# Mutations at the interface of an antibody Fv and an AraC-type domain

The target is an AraC-type arabinose-binding/dimerisation domain-containing protein from Actinomycetes.

Target sequence: MPGVPQGHGEEPMPAPLCDVDALATASATGVLWKLTESGRQLDANLVRLGPGHHIAPHAEPDLDVLVLVVSGAGTLGAGVEGEPLPLAAGSLFWLPHGSTRSITAGDDGLAYLTVHRRRPGMRIGRAS

Starting Fv, numbered sequentially along each chain: VH: QVQLQQSGPRLVRPSQTLSLTCAISGDSISSNAAAWSWIRQSPSRGLEWLGRTLIALSVINDYAVSVKSRITVNPDTSRNQFTLQLNSVTPEDTALYYCARKLLIFLSSSIVFGYWGQGTLVTVSS VL: QSALTQPASVSGSPGQSITISCTGTSSDVGNLKSVSWYQQHPDKAPKVLLYEVSKRLSGVSSRFSGSKSGNTASLTISGLQAEDQADYHCSSRLSGATVVFGGGTKLTVL

Predicted complex (target, then binder):
Amino acid sequence: MPGVPQGHGEEPMPAPLCDVDALATASATGVLWKLTESGRQLDANLVRLGPGHHIAPHAEPDLDVLVLVVSGAGTLGAGVEGEPLPLAAGSLFWLPHGSTRSITAGDDGLAYLTVHRRRPGMRIGRAS
Amino acid sequence: QVQLQQSGPRLVRPSQTLSLTCAISGDSISSNAAAWSWIRQSPSRGLEWLGRTLIALSVINDYAVSVKSRITVNPDTSRNQFTLQLNSVTPEDTALYYCARKLLIFLSSSIVFGYWGQGTLVTVSS
Amino acid sequence: QSALTQPASVSGSPGQSITISCTGTSSDVGNLKSVSWYQQHPDKAPKVLLYEVSKRLSGVSSRFSGSKSGNTASLTISGLQAEDQADYHCSSRLSGATVVFGGGTKLTVL
């Protein structure tokens, strides 16, 4: 924006963030990595679920979420009667706000990346 | 320009602990949650991956089943290095030891090591 | 750990093509989706040539090509040159972070 000074005179630059494959192949489970860049407009998380792990049906009322499967396999339940959708490496899913979803990891576990807009908090952020 | 420089004793007695250090220059050990590995090579077993460390929300280590009970890999962010400790060594642990860094390859199932230390020949004998 | 099986040695004359095989012996490596190839000259660390069966790393000559059929991956070197004399290792990813290497193949250029 013309005429708006930068904070401390620093400009965010494109940068590598992490080796997603190295994280996805870890023996550890849970949230293994988060986007933490200052001033970010997006949040991202890398999550690994152990074999057979189930995330119960839930909804995100305010955020659209992209989910990219990095490794492993599993199923996505969309809260609608019908067959669960298969999750495999390279699958990219759109989870609109308010939709119900559940996730079940397969026998080899499941690793996936989520991306969504940053929730407004005590700090000023930009909607994308 | 990532460079890996190894150091450590070249002779270790049986039952003792083998300890090696890999110093990193041209990048930070914590950059990008990159994976840093130890790999050894011997005439009888060829190349053998031993384990790795990476720093994300926490330190994450993974070890080869064959050495899992005896191995520890530790990162040291203040010195920008990582170490190998292999306990209770026998003459079968005699090998050329390398540290290495995994290449980042987007959406690939391959694990490949593009940066290697110079190698340290460790002899285990009495 | 499961081993990938490679021939111990292969030889060829300058200008010829040679092929080095890498055979998985179990379900751990049966897919061979992640097979990589390394070249190692004496007293040097291995250098990556190919990953994901057939993809060349930047700067690797197009004389090096890779393929697979069933449980066997192959490295082919065309237009053989004296500098190709080296040890060649295949590797594959097992489950998780584990990597397995073949026993290596010594290529002699006659």

All structures and changes in binding described here are computed predictions, and none has been checked by experiment.

## The heavy CDR-H2 loop and the interface rim

Trial 1 makes the mutation S58R in heavy CDR-H2, where Ser58 has no steady contact with the target. Computed binding goes up. The arginine hydrogen-bonds to the backbone of target Thr29 and Val31, while heavy Ile60 loses its packing against target Ala26. The longer side chain probably reaches carbonyl oxygens that serine cannot. This variant becomes the running best.

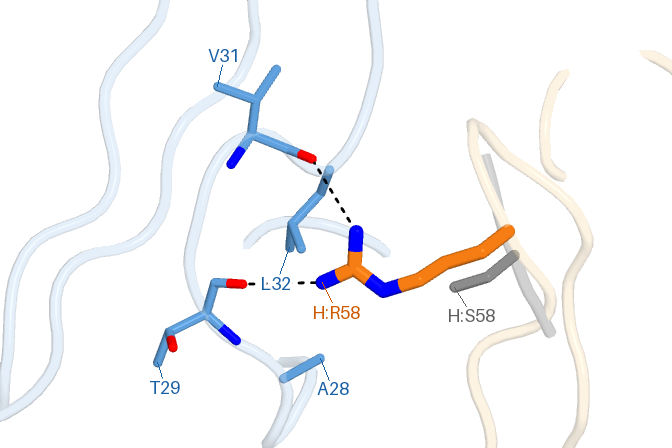
Heavy S58R beside target Ala28, Thr29, Val31 and Leu32, with the old side chain gray, the new one orange and the target residues blue. Only one of the repeated predictions is pictured each time, with dashes for its possible hydrogen bonds; the text counts only contacts that most of the models share.

Trial 2 combines heavy I29V and A34R with light L57P and G96K. Of the original residues, only light Gly96 reaches the target, grazing Thr25. Predicted binding is stronger, and all four mutations are carried forward. Light Lys96 lies against target Thr25 and Asp108 and hydrogen-bonds to the Asp108 backbone, despite the nearby positive charge of target Arg48. The other new residues make no steady contact, and heavy Asn32 stops packing against target Pro16. The lysine offers a visible explanation, but its share of the gain is not isolated.

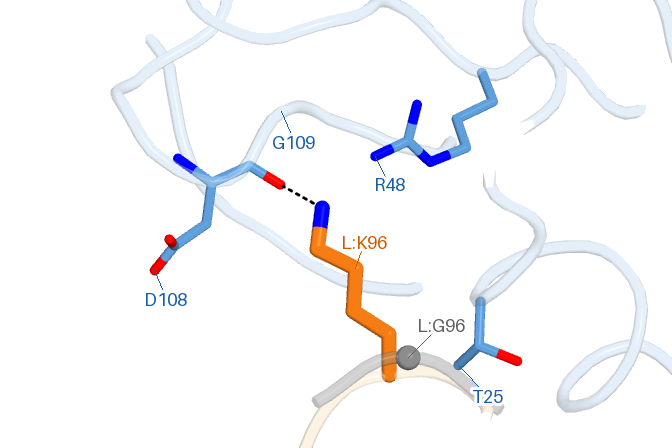
Light G96K with target Thr25, Arg48, Asp108 and Gly109.

Trial 3 introduces heavy S28T, S31D, L54D and I60T. Neither serine has a lasting contact, whereas Leu54 rests on target Ala22 and Ile60 on target Ala28 and Leu32. The variant is a far poorer predicted binder and is set aside. It cannot be placed reliably on the target, so its contacts are unknown. Putting charged and polar groups against these nonpolar residues is a plausible cause, although no single mutation can be blamed.

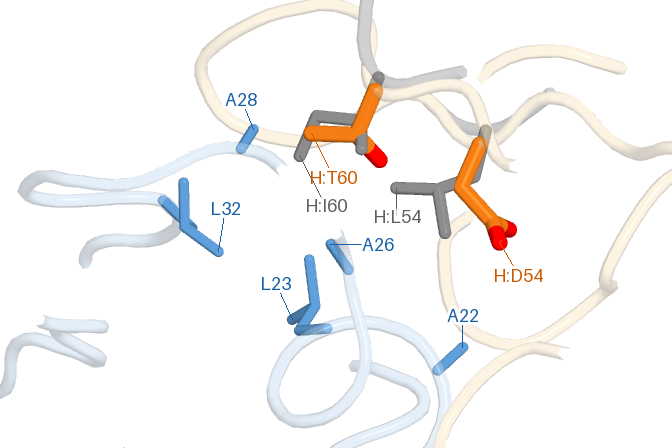
Heavy I60T and L54D, overlaid on the earlier design's pose, with target Ala22, Leu23, Ala26, Ala28 and Leu32.

## Polar contacts around the target helix

Trial 4 pairs heavy N32I with light R93D. Heavy Asn32 packs against target Leu17, hydrogen-bonds to the Pro16 backbone and pairs its own backbone with that of Asp19. Light Arg93 forms a salt bridge with target Asp21. Computed binding goes down sharply, and the running best stands. No dependable pose emerges. An aspartate facing Asp21 would be expected to repel it, and isoleucine lacks the amide of asparagine, so either mutation could be responsible.

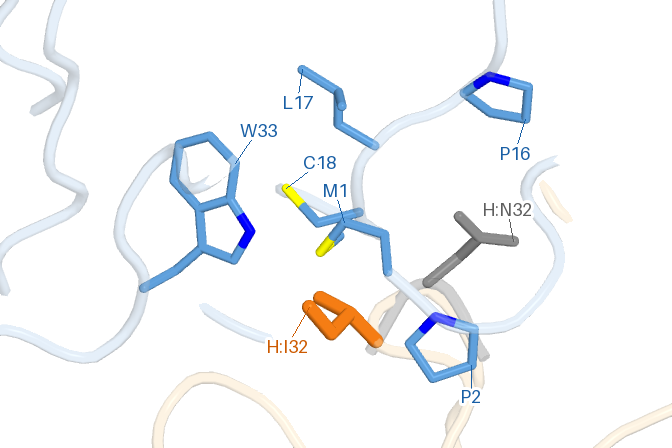
Heavy N32I, overlaid on the earlier design's pose, with target Met1, Pro2, Pro16, Leu17, Cys18 and Trp33.

Trial 5 tests heavy R52E alone. Arg52, in CDR-H2, lies against Ala22 of the target helix and hydrogen-bonds to its backbone. Predicted binding is much weaker, and the arginine stays. The variant's placement is uncertain, but glutamate cannot donate a hydrogen bond to a backbone carbonyl, and its charge may be unwelcome near target Asp19 and Asp21.

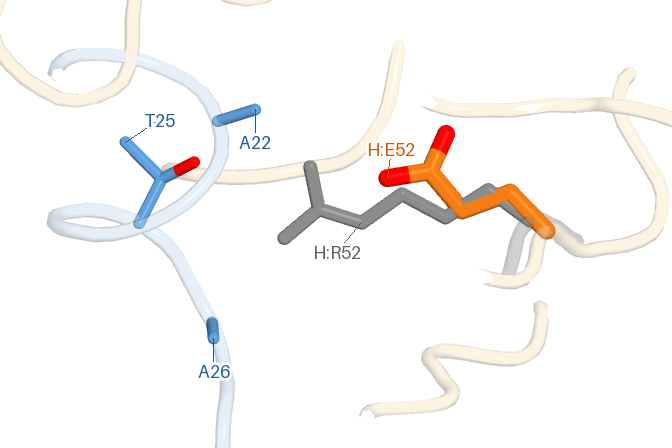
Heavy R52E, overlaid on the earlier design's pose, with target Ala22, Thr25 and Ala26.

## Heavy CDR-H3 and the target aspartates

Trial 6 makes heavy I111A, shortening a side chain that only brushes target Asp21. The result is a better predicted binder and becomes the running best. Ala111 has no steady target contact, but heavy Arg52 gains a hydrogen bond to target Thr25. The benefit may therefore be indirect, with less bulk in CDR-H3 letting other residues settle against the helix.

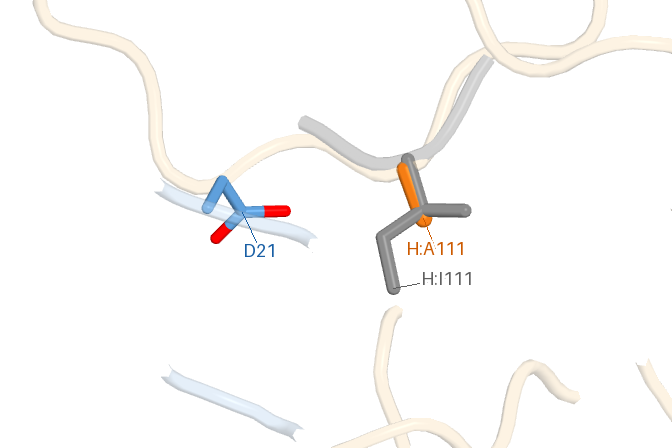
Heavy I111A with target Asp21.

Trial 7 brings together heavy S31A and L104D. Ser31 has no regular partner on the target, while Leu104 packs against target Asp19. Computed binding goes up, and both mutations are kept. Neither new residue holds a contact, but heavy Asn32 now hydrogen-bonds to the backbone of both target Pro16 and Leu17. Heavy Ala31 may help position its neighbour, or removing the leucine may leave target Asp19 better solvated. The contacts do not explain why a new negative charge is tolerated near this acidic stretch.

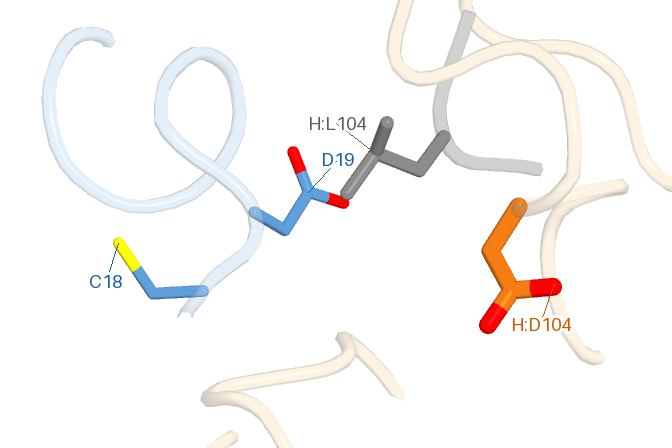
Heavy L104D with target Cys18 and Asp19.

## Hydrogen bonds to the target backbone

Trial 8 applies heavy N32I, R58T, K102R and S109N. Asn32 bonds to the target backbone at Pro16, Leu17 and Asp19, and Arg58 does so at Thr29. Lys102 forms salt bridges with target Asp19 and Asp21, and Ser109 skims the latter. Predicted binding is far weaker, so none of the mutations is retained. There is no trustworthy pose to inspect. Lost hydrogen bonds are a likely contributor, and the bulkier arginine may fit the aspartates less well.

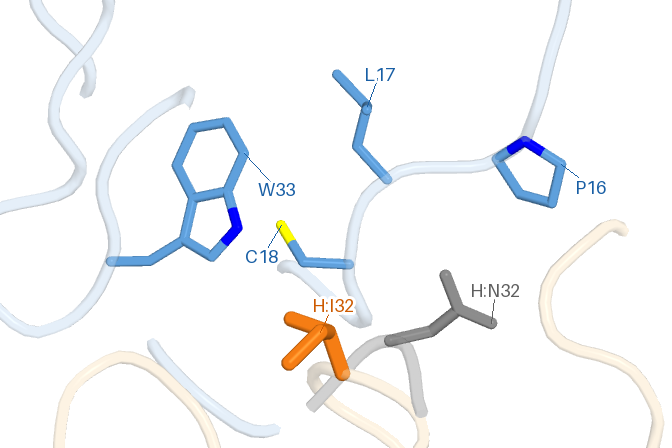
Heavy N32I, overlaid on the earlier design's pose, with target Pro16, Leu17, Cys18 and Trp33.

Trial 9 makes heavy R52T, replacing the arginine that now engages both target Ala22 and Thr25. Computed binding goes down steeply, and the running best is unchanged. The complex is again too uncertain to read. Because neutral threonine is costly as well as glutamate, charge repulsion cannot account for both results. The likelier common cause is the loss of a long, positive hydrogen-bond donor that reaches the helix.

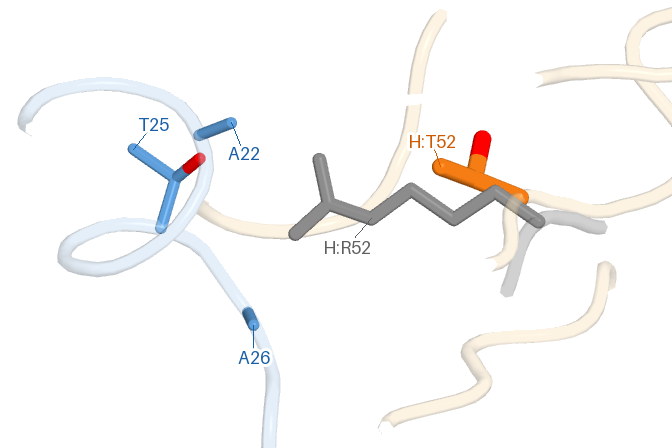
Heavy R52T with target Ala22, Thr25 and Ala26.

Trial 10 isolates heavy N32I, at the asparagine that holds the backbone of target Pro16, Leu17 and Asp19. This variant is a much poorer predicted binder and is dropped. Ile32 packs against Pro16 and Leu17, but the hydrogen bonds disappear, including the main-chain bond to Asp19. Heavy Ala33 also leaves target Leu23 and heavy Lys102 loses its bridge to target Asp21, although heavy Arg58 gains a bond to the target Val31 backbone. Nonpolar packing apparently cannot replace the amide, and this mutation could by itself account for the losses in trials 4 and 8.

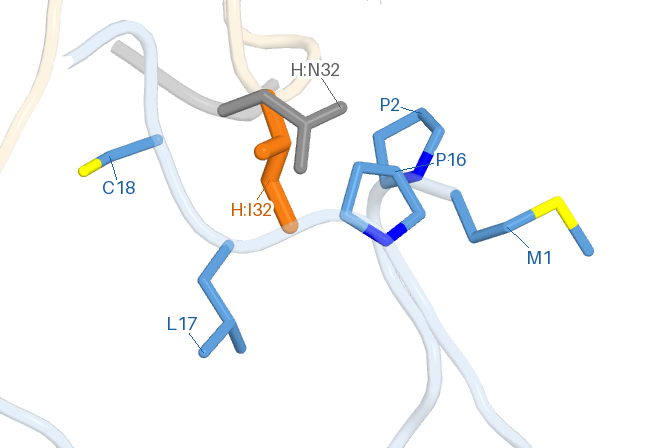
Heavy N32I with target Met1, Pro2, Pro16, Leu17 and Cys18.

## Light CDR-L3 and the loops flanking the helix

Trial 11 couples heavy S108T with the reversion light K96G. Heavy Ser108 makes only glancing contact with target Asp21, while light Lys96 rests on target Thr25 and bonds to the Asp108 backbone near Arg48. Predicted binding is about the same, and the running best remains in place. Thr108 has no steady contact, and Gly96 merely grazes Thr25. Heavy Ser110 gains hydrogen bonds to target Asp21 and packing against Ala22, as heavy Lys102 loses its Asp21 bridge. Either light Lys96 contributes little, or these rearrangements offset its removal.

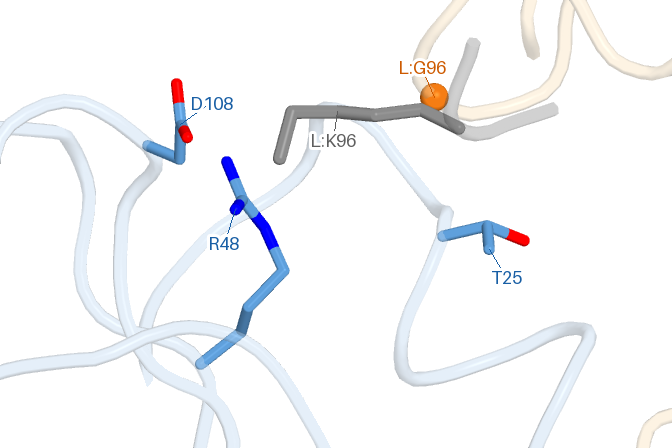
Light K96G with target Thr25, Arg48 and Asp108.

Trial 12 combines heavy A33I, A35P and S109E with light K96R. Heavy Ala33 sits against target Leu23, heavy Ala35 and Ser109 lightly touch target Ala22 and Asp21 respectively, and light Lys96 meets target Thr25 and Asp108. Computed binding goes down by a wide margin, and the set is discarded. Ile33 reaches target Cys18, Leu23 and Trp33, and Pro35 packs against target Ala22, but heavy Asn32 loses its hold on target Pro16 and Leu17. Light Arg96 stays near target Arg48 without the Asp108 bond, and heavy Glu109 brings a negative charge beside target Asp21. The added packing seems not to repay the disturbed polar contacts, though the individual effects cannot be separated.

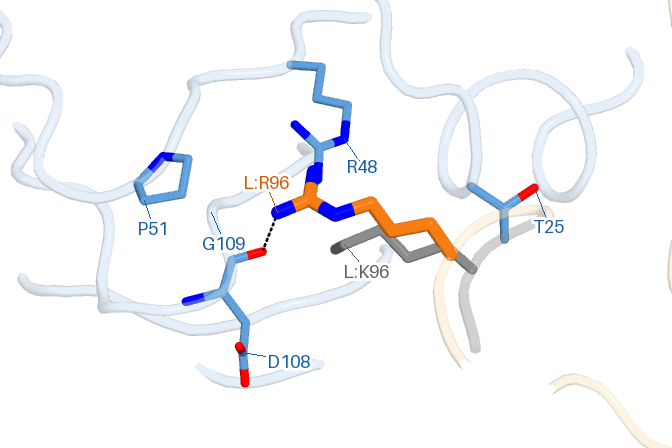
Light K96R with target Thr25, Arg48, Pro51, Asp108 and Gly109.

## The target strand and the salt bridges

Trial 13 makes heavy L57Y and K102R. Leu57 lies along target Val31, Leu32, Trp33 and Lys34, with a main-chain hydrogen bond to Leu32, and Lys102 bridges target Asp19 and Asp21. Predicted binding is much weaker, and neither mutation is kept. No reliable pose is obtained. Tyrosine may be too bulky to let the backbones pair, or arginine may upset the salt-bridge geometry.

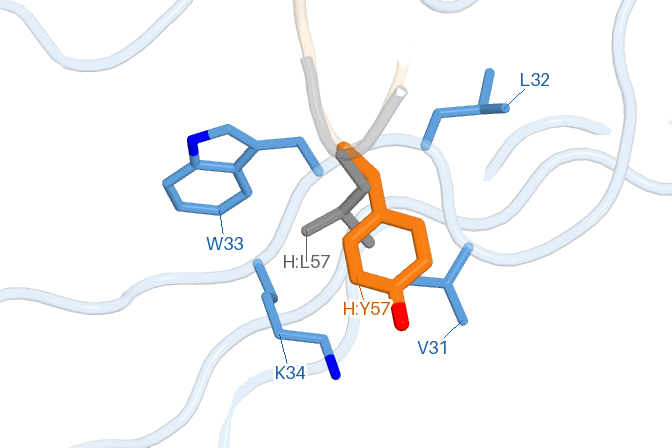
Heavy L57Y, overlaid on the earlier design's pose, with target Val31, Leu32, Trp33 and Lys34.

Trial 14 alters the same strand and aspartate contacts through heavy L57F and K102H, adding heavy S108E and S109G at serines that brush target Asp21. The variant is a far poorer predicted binder and is not carried forward. Its position on the target is unresolved. An aromatic ring may again crowd the strand, while a mostly neutral histidine and an added glutamate would both reduce attraction to the aspartates.

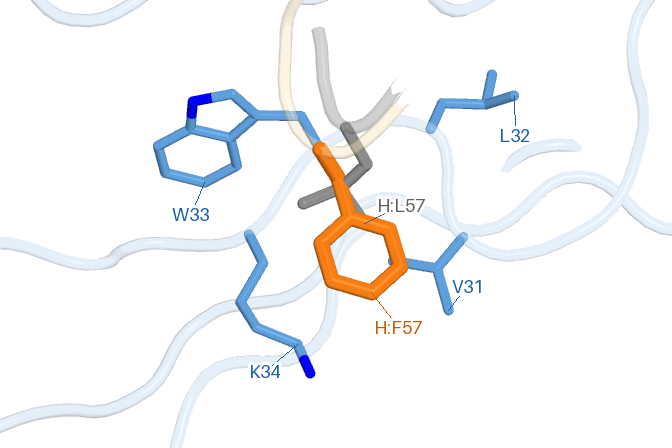
Heavy L57F, overlaid on the earlier design's pose, with target Val31, Leu32, Trp33 and Lys34.

## The interface as a whole

The overall best is the design from trial 7, a far better predicted binder than the start. It carries heavy I29V, S31A, A34R, S58R, L104D and I111A, with light L57P and G96K.

Final sequence: VH: QVQLQQSGPRLVRPSQTLSLTCAISGDSVSANARAWSWIRQSPSRGLEWLGRTLIALRVINDYAVSVKSRITVNPDTSRNQFTLQLNSVTPEDTALYYCARKLDIFLSSSAVFGYWGQGTLVTVSS VL: QSALTQPASVSGSPGQSITISCTGTSSDVGNLKSVSWYQQHPDKAPKVLLYEVSKRPSGVSSRFSGSKSGNTASLTISGLQAEDQADYHCSSRLSKATVVFGGGTKLTVL

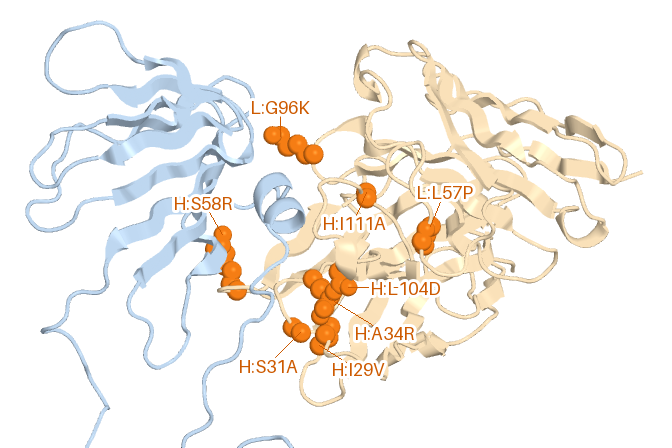
The final complex, with the target pale blue, the binder pale orange and the side chains that differ from the start as orange spheres.

The predictions favor a binder that donates hydrogen bonds to the target's exposed backbone. Single mutations support an asparagine at heavy position 32 and arginines at heavy 52 and 58, together with a small residue at heavy 111. Evidence from combined mutations is less direct. It favors keeping heavy Lys102 and light Arg93 opposite the target aspartates, aliphatic side chains at heavy 54, 57 and 60, and alanine at heavy 33. Light position 96 appears more tolerant.

The predictions most clearly disfavor trading heavy Asn32 for nonpolar packing, or replacing heavy Arg52 with a short or acidic residue. More tentatively, they argue against aromatic rings at heavy 57, polar groups at heavy 54 and 60, and acidic side chains directly facing target Asp21.